# Side-chain swaps in a minibinder against a Hyphomicrobium DUF3806 protein

Target, a DUF3806 domain-containing protein from an unclassified Hyphomicrobium: MTEDDPRLALIRGNAALVVDELGPISGLDPFDYGPEAVAWVDGYIERQRLRMDDPEAVSSLVSVLGSYLGEAVIKAAGGAWDVHARDEIGIRFENGDWCFPFSKVAKQFACGTADSGESILSFYNVSIGYIAGGAAADAAAGRSSGDV

Starting minibinder, 64 residues: MSALEILREVLREEGYDPSDEEYWKVIIFILYAMGGQPKELSEEELRRIFRELLRKHGDRIRRR

Predicted starting complex, target first:
Amino acid sequence: MTEDDPRLALIRGNAALVVDELGPISGLDPFDYGPEAVAWVDGYIERQRLRMDDPEAVSSLVSVLGSYLGEAVIKAAGGAWDVHARDEIGIRFENGDWCFPFSKVAKQFACGTADSGESILSFYNVSIGYIAGGAAADAAAGRSSGDV
Amino acid sequence: MSALEILREVLREEGYDPSDEEYWKVIIFILYAMGGQPKELSEEELRRIFRELLRKHGDRIRRR
Repeated sequence: MTEDDPRLALIRGNAALVVDELGPISGLDPFDYGPEAVAWVDGYIERQRLRMDDPEAVSSLVSVLGSYLGEAVIKAAGGAWDVHARDEIGIRFENGDWCFPFSKVAKQFACGTADSGESILSFYNVSIGYIAGGAAADAAAGRSSGDV
Repeated sequence: MSALEILREVLREEGYDPSDEEYWKVIIFILYAMGGQPKELSEEELRRIFRELLRKHGDRIRRR
């Protein structure tokens, strides 16, 4: 994606909206893109998913919270927003791997955190560990490609 | 009437494009962030709240 793509401006505005609107009610100081704020948003999704029953309203929250999550991942692990196959927006890392923050938020709304490690906090922490630890893991396995 | 249908009506009345879903999602998010639960609110209360939110945050939404 180019820097003047209107989708990037929307994503960044939505991420800022999360900080501006959830920050004051979170009890965190600061509320930023770090692990404490991501953990708070994880808990927020869990509370909202049990109370919301309108799929279009859930889709709205997924769009805004997914933007925040992706910005948090980029700030912590690097990468950039880009368009994957079939027009899916995701984060492309320097090693050529992808992650999809919108899908992760959507899955947490649908399934919660009890099964399969689908929490956004887990996703955030795994992204950092994967990028930081990928070379070591590849060397231990005798692999040098991004085949996984 | 669902909360999103009510929001679309308010958007039309106030001169916004209700078909551009990427922009009106801001208003839905803010409602939930302030602790609102649409199923706990009457249709009249929702309309009042949506108009107030548009007054405060409408510059984030594309006009018709």

The site is mostly helical. Target residues L17, V18, L22, L61, V64 and L65 form a hydrophobic patch, with L10, G13 and N14 to one side and Y44, Q48, R51, S60 and S63 supplying polar groups nearby. The binder meets this surface mainly through its second helix and the following loop.

All structures and binding effects described here are computed, and none has been measured. Each design is compared with the parent sequence, meaning the best one so far. Swaps always refer to binder residues.

## 1. K25L

K25L is predicted to be strongly deleterious. In the parent sequence, K25 on helix 2 lies against target S60 and S63; with leucine, the binder cannot be placed reliably. A branched, nonpolar side chain may be a poor partner for these hydroxyl groups.

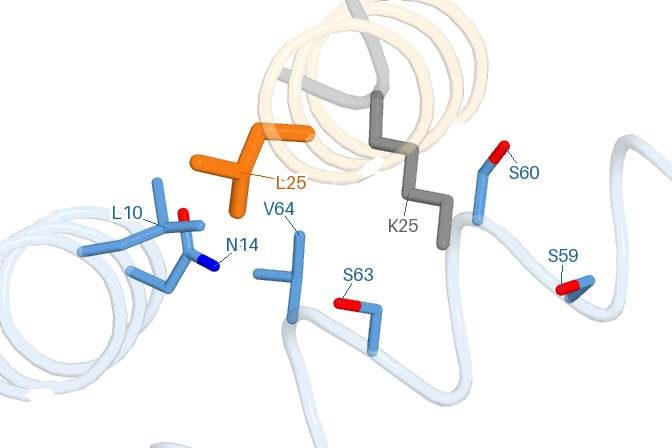
K25L laid onto the earlier pose near target S60 and S63, with the old side chain gray, the new one orange and target residues blue. Each close-up shows one of several predicted models, with close polar atoms joined by dashes; the discussion ignores those that don't recur across predictions.

## 2. K25H/I30L

The predicted effect of K25H/I30L is sharply negative. The binder shifts, and position 25 leaves the target serines for M52 and L61. I30 rests against target L17 and E21, whereas L30 finds no lasting partner. Binder F29 also loses target E21 and L65, so the disturbance spreads along helix 2.

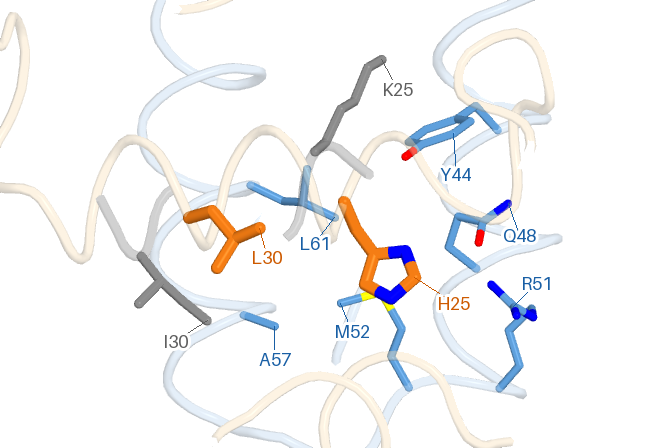
K25H/I30L with the old binder laid onto the new pose, near target Y44, M52 and L61.

## 3. F29L/E40I

With F29L/E40I, predicted affinity falls steeply. Binder F29 reaches across the hydrophobic patch, while the loop residue E40 only grazes target R51. The variant has no dependable binding geometry. Loss of the large ring is the likelier cause, although the swaps are not separated.

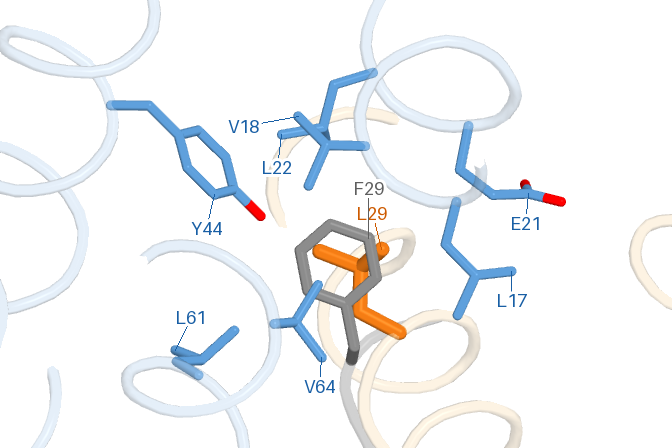
F29L among target L17, V18, L22, L61 and V64.

## 4. L4K/A33Q

L4K/A33Q is computed to be highly unfavorable. Before the swaps, L4 on helix 1 touches target E56, and A33 on helix 2 sits just within reach of target E21, L22, I25 and Y44. Afterward, no convincing complex emerges. Glutamine may be too large for that space, but the lysine could also contribute.

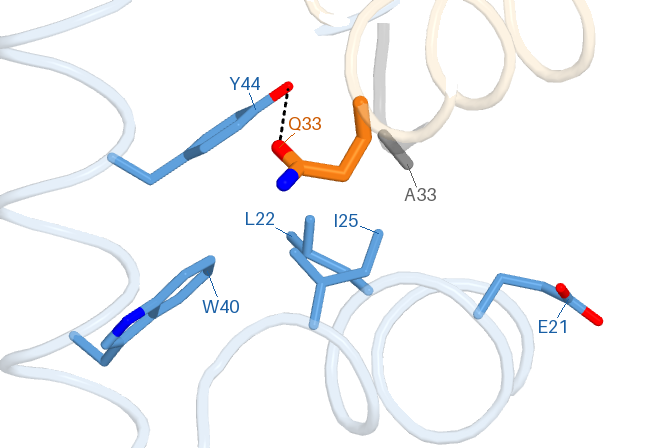
A33Q beside target E21, L22, I25 and Y44.

## 5. Y32S/K39E

Y32S/K39E is predicted to be severely damaging. Binder Y32 lies against target M52, A57 and L61 and has a backbone hydrogen bond with Y44, while binder K39 bonds to the backbone of target R51. The variant's placement is uncertain. Serine removes the ring and glutamate removes a hydrogen-bond donor, and either loss could matter.

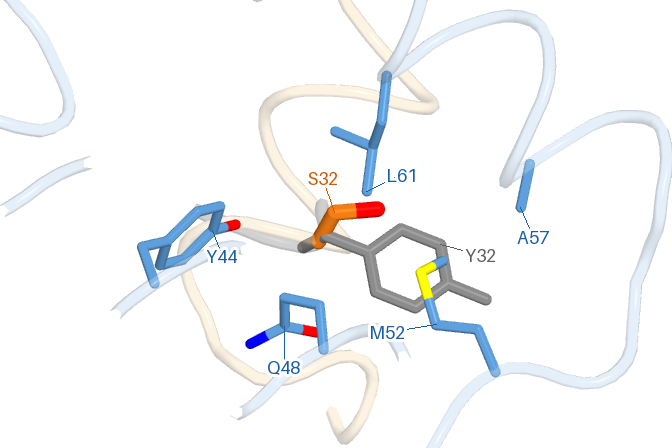
Y32S near target Y44, M52, A57 and L61.

## 6. K25H

On its own, K25H is computed to be unfavorable. The binder adopts a different pose, in which H25 leaves target S60 and S63 and only brushes Y44, Q48 and M52. The penalty is smaller than in design 2, suggesting that I30L adds harm there.

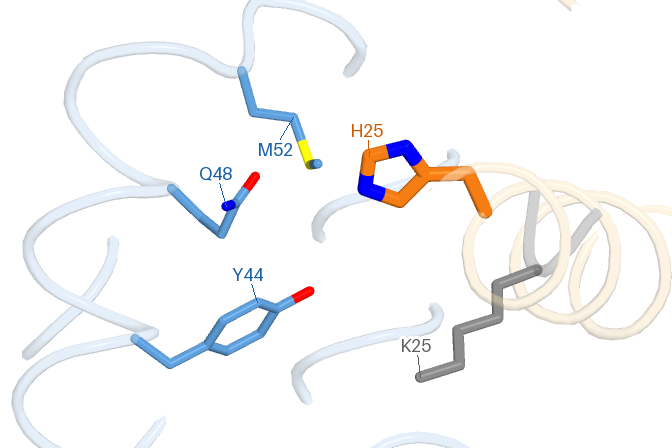
K25H with the old binder laid onto the new pose, near target Y44, Q48 and M52.

## 7. E22N/R64M

Predicted affinity rises with E22N/R64M, and this design becomes the parent sequence. On helix 2, N22 keeps the contact that E22 makes with target L10. At the C-terminus, R64 has no stable partner, but M64 settles against target G13 and N14. Binder R8 loses its salt bridge to target E56. Methionine may cover the surface that glycine leaves open, though neither swap can be credited alone.

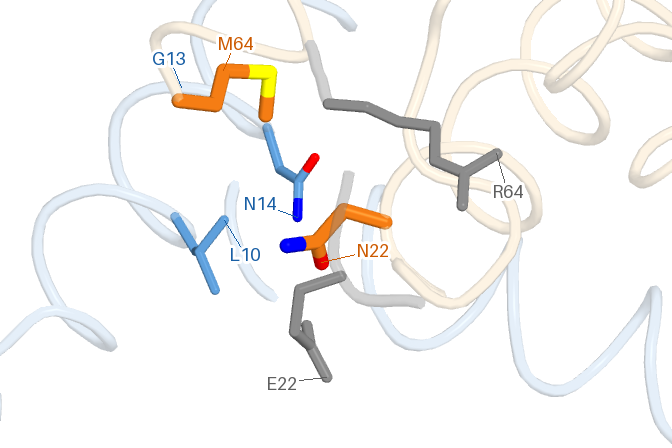
E22N/R64M with the old binder laid onto the new pose, beside target L10, G13 and N14.

## 8. E40D

E40D is predicted to be beneficial and is carried forward. In the current parent sequence, the loop residue E40 forms a salt bridge with target R51. The shorter aspartate keeps the charge but makes no persistent target contact, so the contacts do not explain the gain.

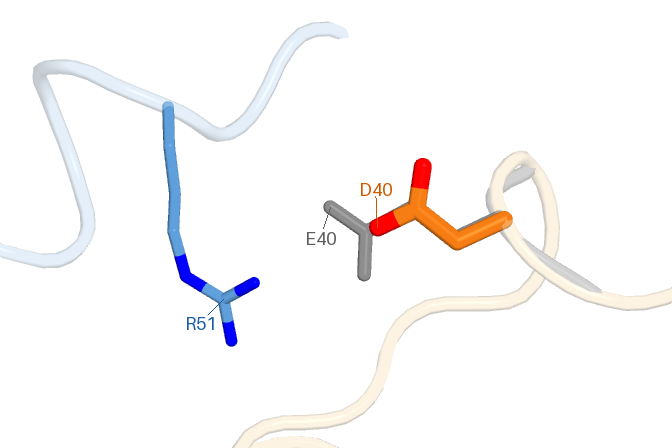
E40D and target R51.

## 9. K25H

In the updated parent sequence, K25H is predicted to be neutral, and it is not kept. K25 touches target S60, whereas H25 hydrogen-bonds to it and also reaches S63. Binder I30 loses target L17 and binder M64 loses target N14, perhaps offsetting the new bond. The contrast with design 6 shows that a swap's predicted effect can depend on the rest of the binder.

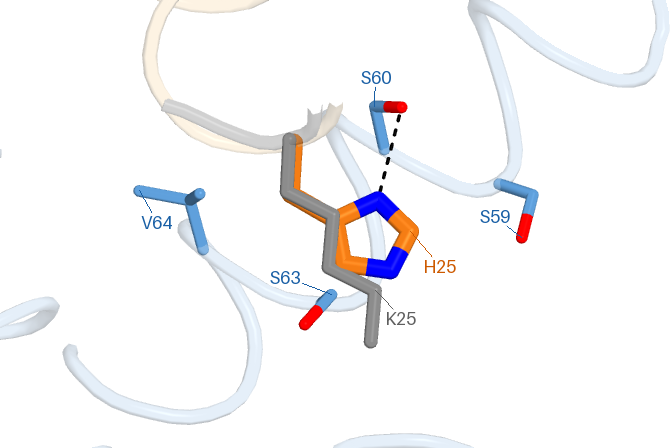
K25H beside target S59, S60, S63 and V64.

## 10. F29L/K56R

For F29L/K56R, the predicted effect is strongly negative. L29 retains target L17, L22, L61 and V64 and gains a backbone hydrogen bond with Y44, but gives up V18, E21 and L65. The pose shifts, costing binder N22, K25 and I30 contacts as well. Position 56 on helix 3 has no regular target partner as either residue, which points toward leucine underfilling the patch.

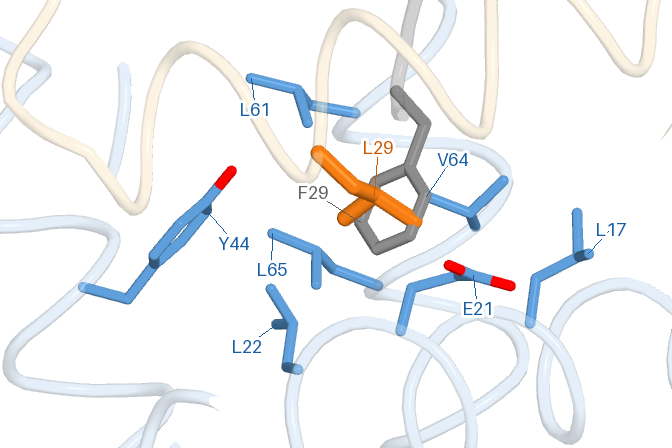
F29L among target L17, L22, Y44, L61, V64 and L65.

## 11. V26L/R60K

V26L/R60K is computed to be very unfavorable. V26 on helix 2 contacts target L17, and R60 on helix 3 forms a salt bridge with target D20; the variant has no trustworthy pose. Both swaps are conservative, yet leucine could crowd the interface, and lysine lacks arginine's reach and forked hydrogen-bonding group. Their shares of the loss are unknown.

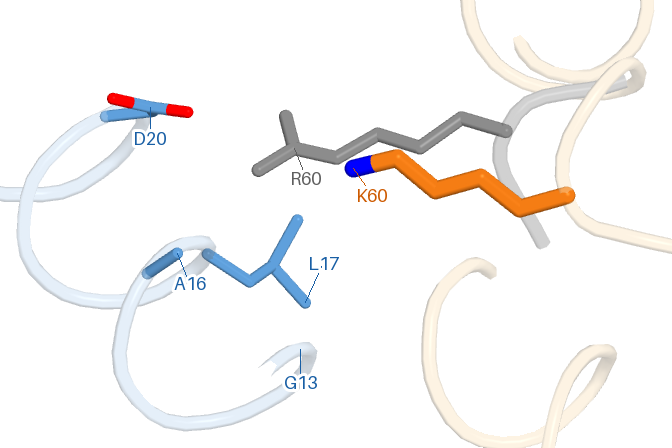
R60K laid onto the earlier pose, near target G13, A16, L17 and D20.

## 12. K25H/Q37N

K25H/Q37N is predicted to be advantageous, and both swaps enter the parent sequence. H25 again hydrogen-bonds to target S60 and touches S63. In the loop, Q37 only skims target R51 and M52, while N37 bonds to the R51 backbone. Binder N22 and Y32 gain hydrogen bonds with target N14 and R51, respectively, although losses include the salt bridge from binder K39 to target D53.

Because K25H alone is neutral in design 9, Q37N appears to supply the gain, at least alongside H25. Its shorter amide may sit at a better distance from the target backbone.

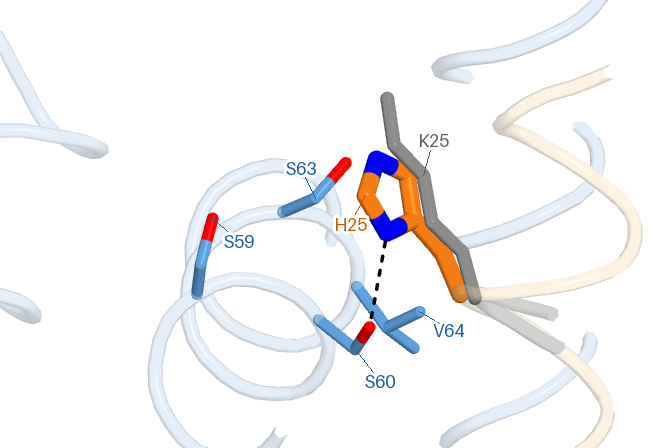
The K25H swap of this pair, near target S60 and S63.

## 13. I27F/M64R

Predicted affinity falls markedly with I27F/M64R. Restoring R64 removes the methionine's contact with target G13, and binder R60 loses its contact with target L17. Position 27 on helix 2 does not consistently engage the target before or after. The result fits a useful role for M64, but the bulky F27 could also disturb the binder's fold.

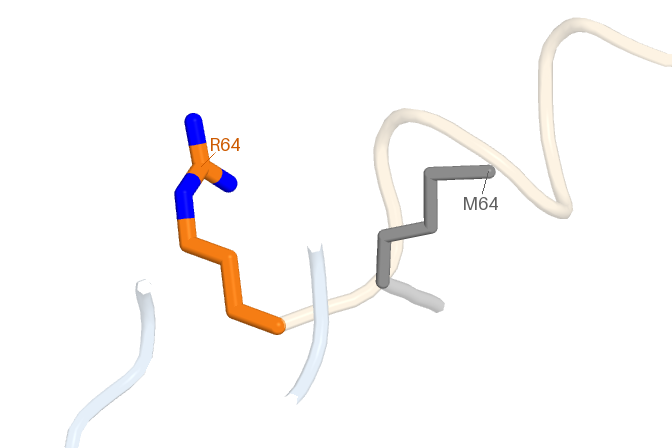
M64R with the old binder laid onto the new pose and no target residue close enough to draw.

## 14. N22G/G35L

N22G/G35L is predicted to be highly deleterious. G22 loses both the contact with target L10 and the hydrogen bond to N14, while L35 loses glycine's faint touch on target R51. Backbone hydrogen bonds from binder Y32 and G36 to target R51 disappear, and G36 bonds to target Q48 instead. Adding glycine may loosen the helix, and removing it may strain the loop.

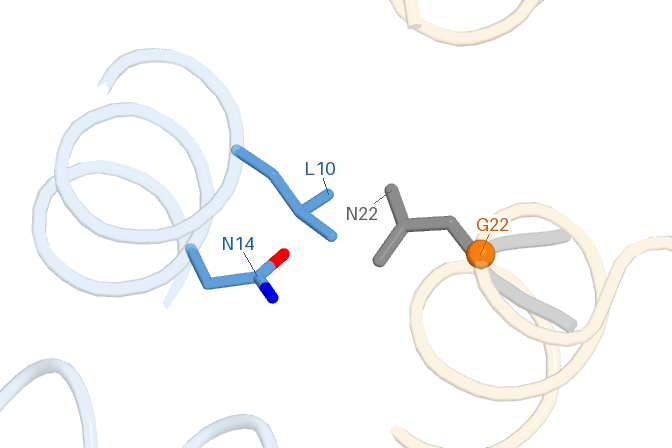
N22G beside target L10 and N14.

## 15. A33D

The single swap A33D has a large negative predicted effect. A33 lightly touches target L22, I25 and Y44, but D33 holds no contact, the binder shifts, and its I30 loses target L17. This tight, largely nonpolar spot probably resists a larger, charged group, an interpretation that also fits the larger, polar Q33 in design 4.

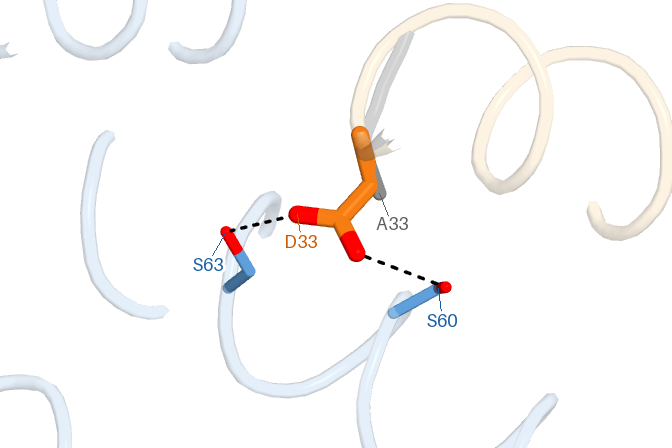
A33D with the old binder laid onto the new pose, shown with target S60 and S63.

## 16. F50W

F50W is computed to be strongly unfavorable. Neither ring at this helix 3 position stays in contact with the target, so the interface offers no explanation. One possibility is that the larger indole disrupts how the binder's own helices fit together.

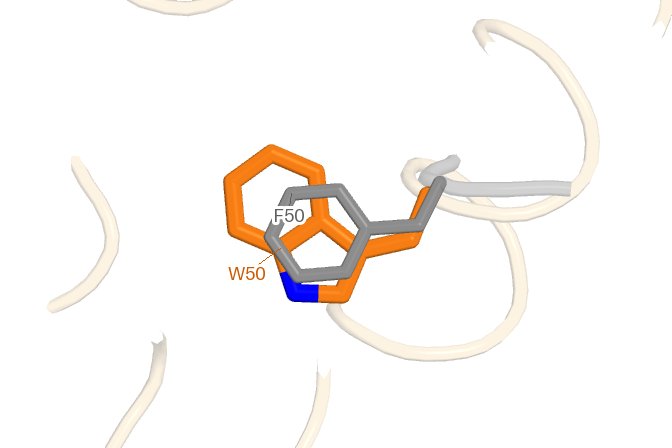
F50W, with no target residue near enough to be shown.

## 17. L4I/F29M

L4I/F29M is predicted to be very damaging. I4 preserves the contact with target E56. M29 keeps target V18, L22, L61 and V64 but loses L17, E21 and L65. New contacts from binder K39 to target D53 and from binder M64 to target L17 do not compensate. Like leucine, methionine probably cannot replace the broad face of phenylalanine.

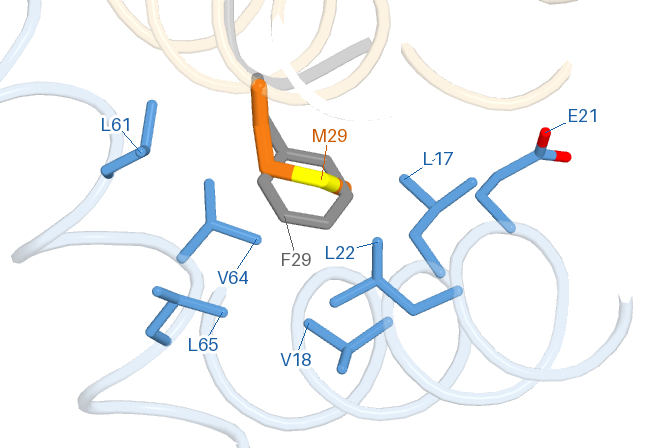
F29M among target L17, V18, E21, L22, L61, V64 and L65.

## 18. N37Y

With N37Y, predicted affinity falls a long way. The swap removes the loop amide that bonds to the backbone of target R51, and the binder no longer takes a well-defined position. Tyrosine can also form hydrogen bonds, but its ring probably holds the hydroxyl too far out for this one.

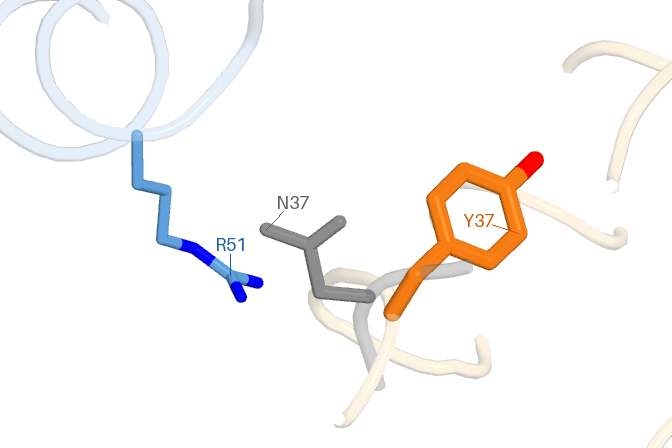
N37Y laid onto the earlier pose, beside target R51.

## The resulting binder and what the target favors

The best sequence overall is design 12: MSALEILREVLREEGYDPSDENYWHVIIFILYAMGGNPKDLSEEELRRIFRELLRKHGDRIRRM

It carries E22N/K25H/Q37N/E40D/R64M. Its predicted binding is far better than that of the start, and its interface is modelled with confidence.

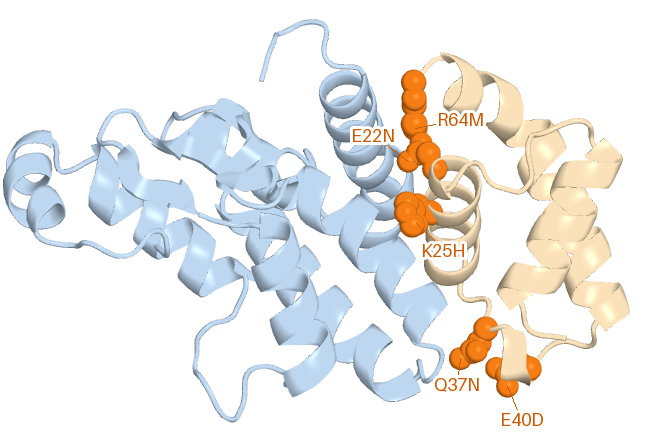
The final complex, with the target pale blue, the binder pale orange and side chains that differ from the start as orange spheres.

The predictions favor a hydrophobic face on helix 2, centered on a broad aromatic side chain at binder position 29 that spans the target patch. Binder V26 and I30 cover target L17, binder I28 meets target A57 and S60, and the ring of binder Y32 lies against target M52, A57 and L61. Position 33 appears to need a small, uncharged residue.

Around this center, the models favor polar groups of suitable length: binder N22 for target N14, binder N37 for the target R51 backbone, and binder R60 for target D20. Binder H25 can pair with target S60, but only suits some backgrounds. Binder M64 covers target G13, and aspartate is preferred to glutamate at binder position 40 for reasons the contacts leave open.

The predictions argue against leucine at binder position 25, aspartate at 33, tyrosine at 37 and tryptophan at 50. They also discourage replacing the rings of F29 and Y32, although that evidence comes only from paired swaps.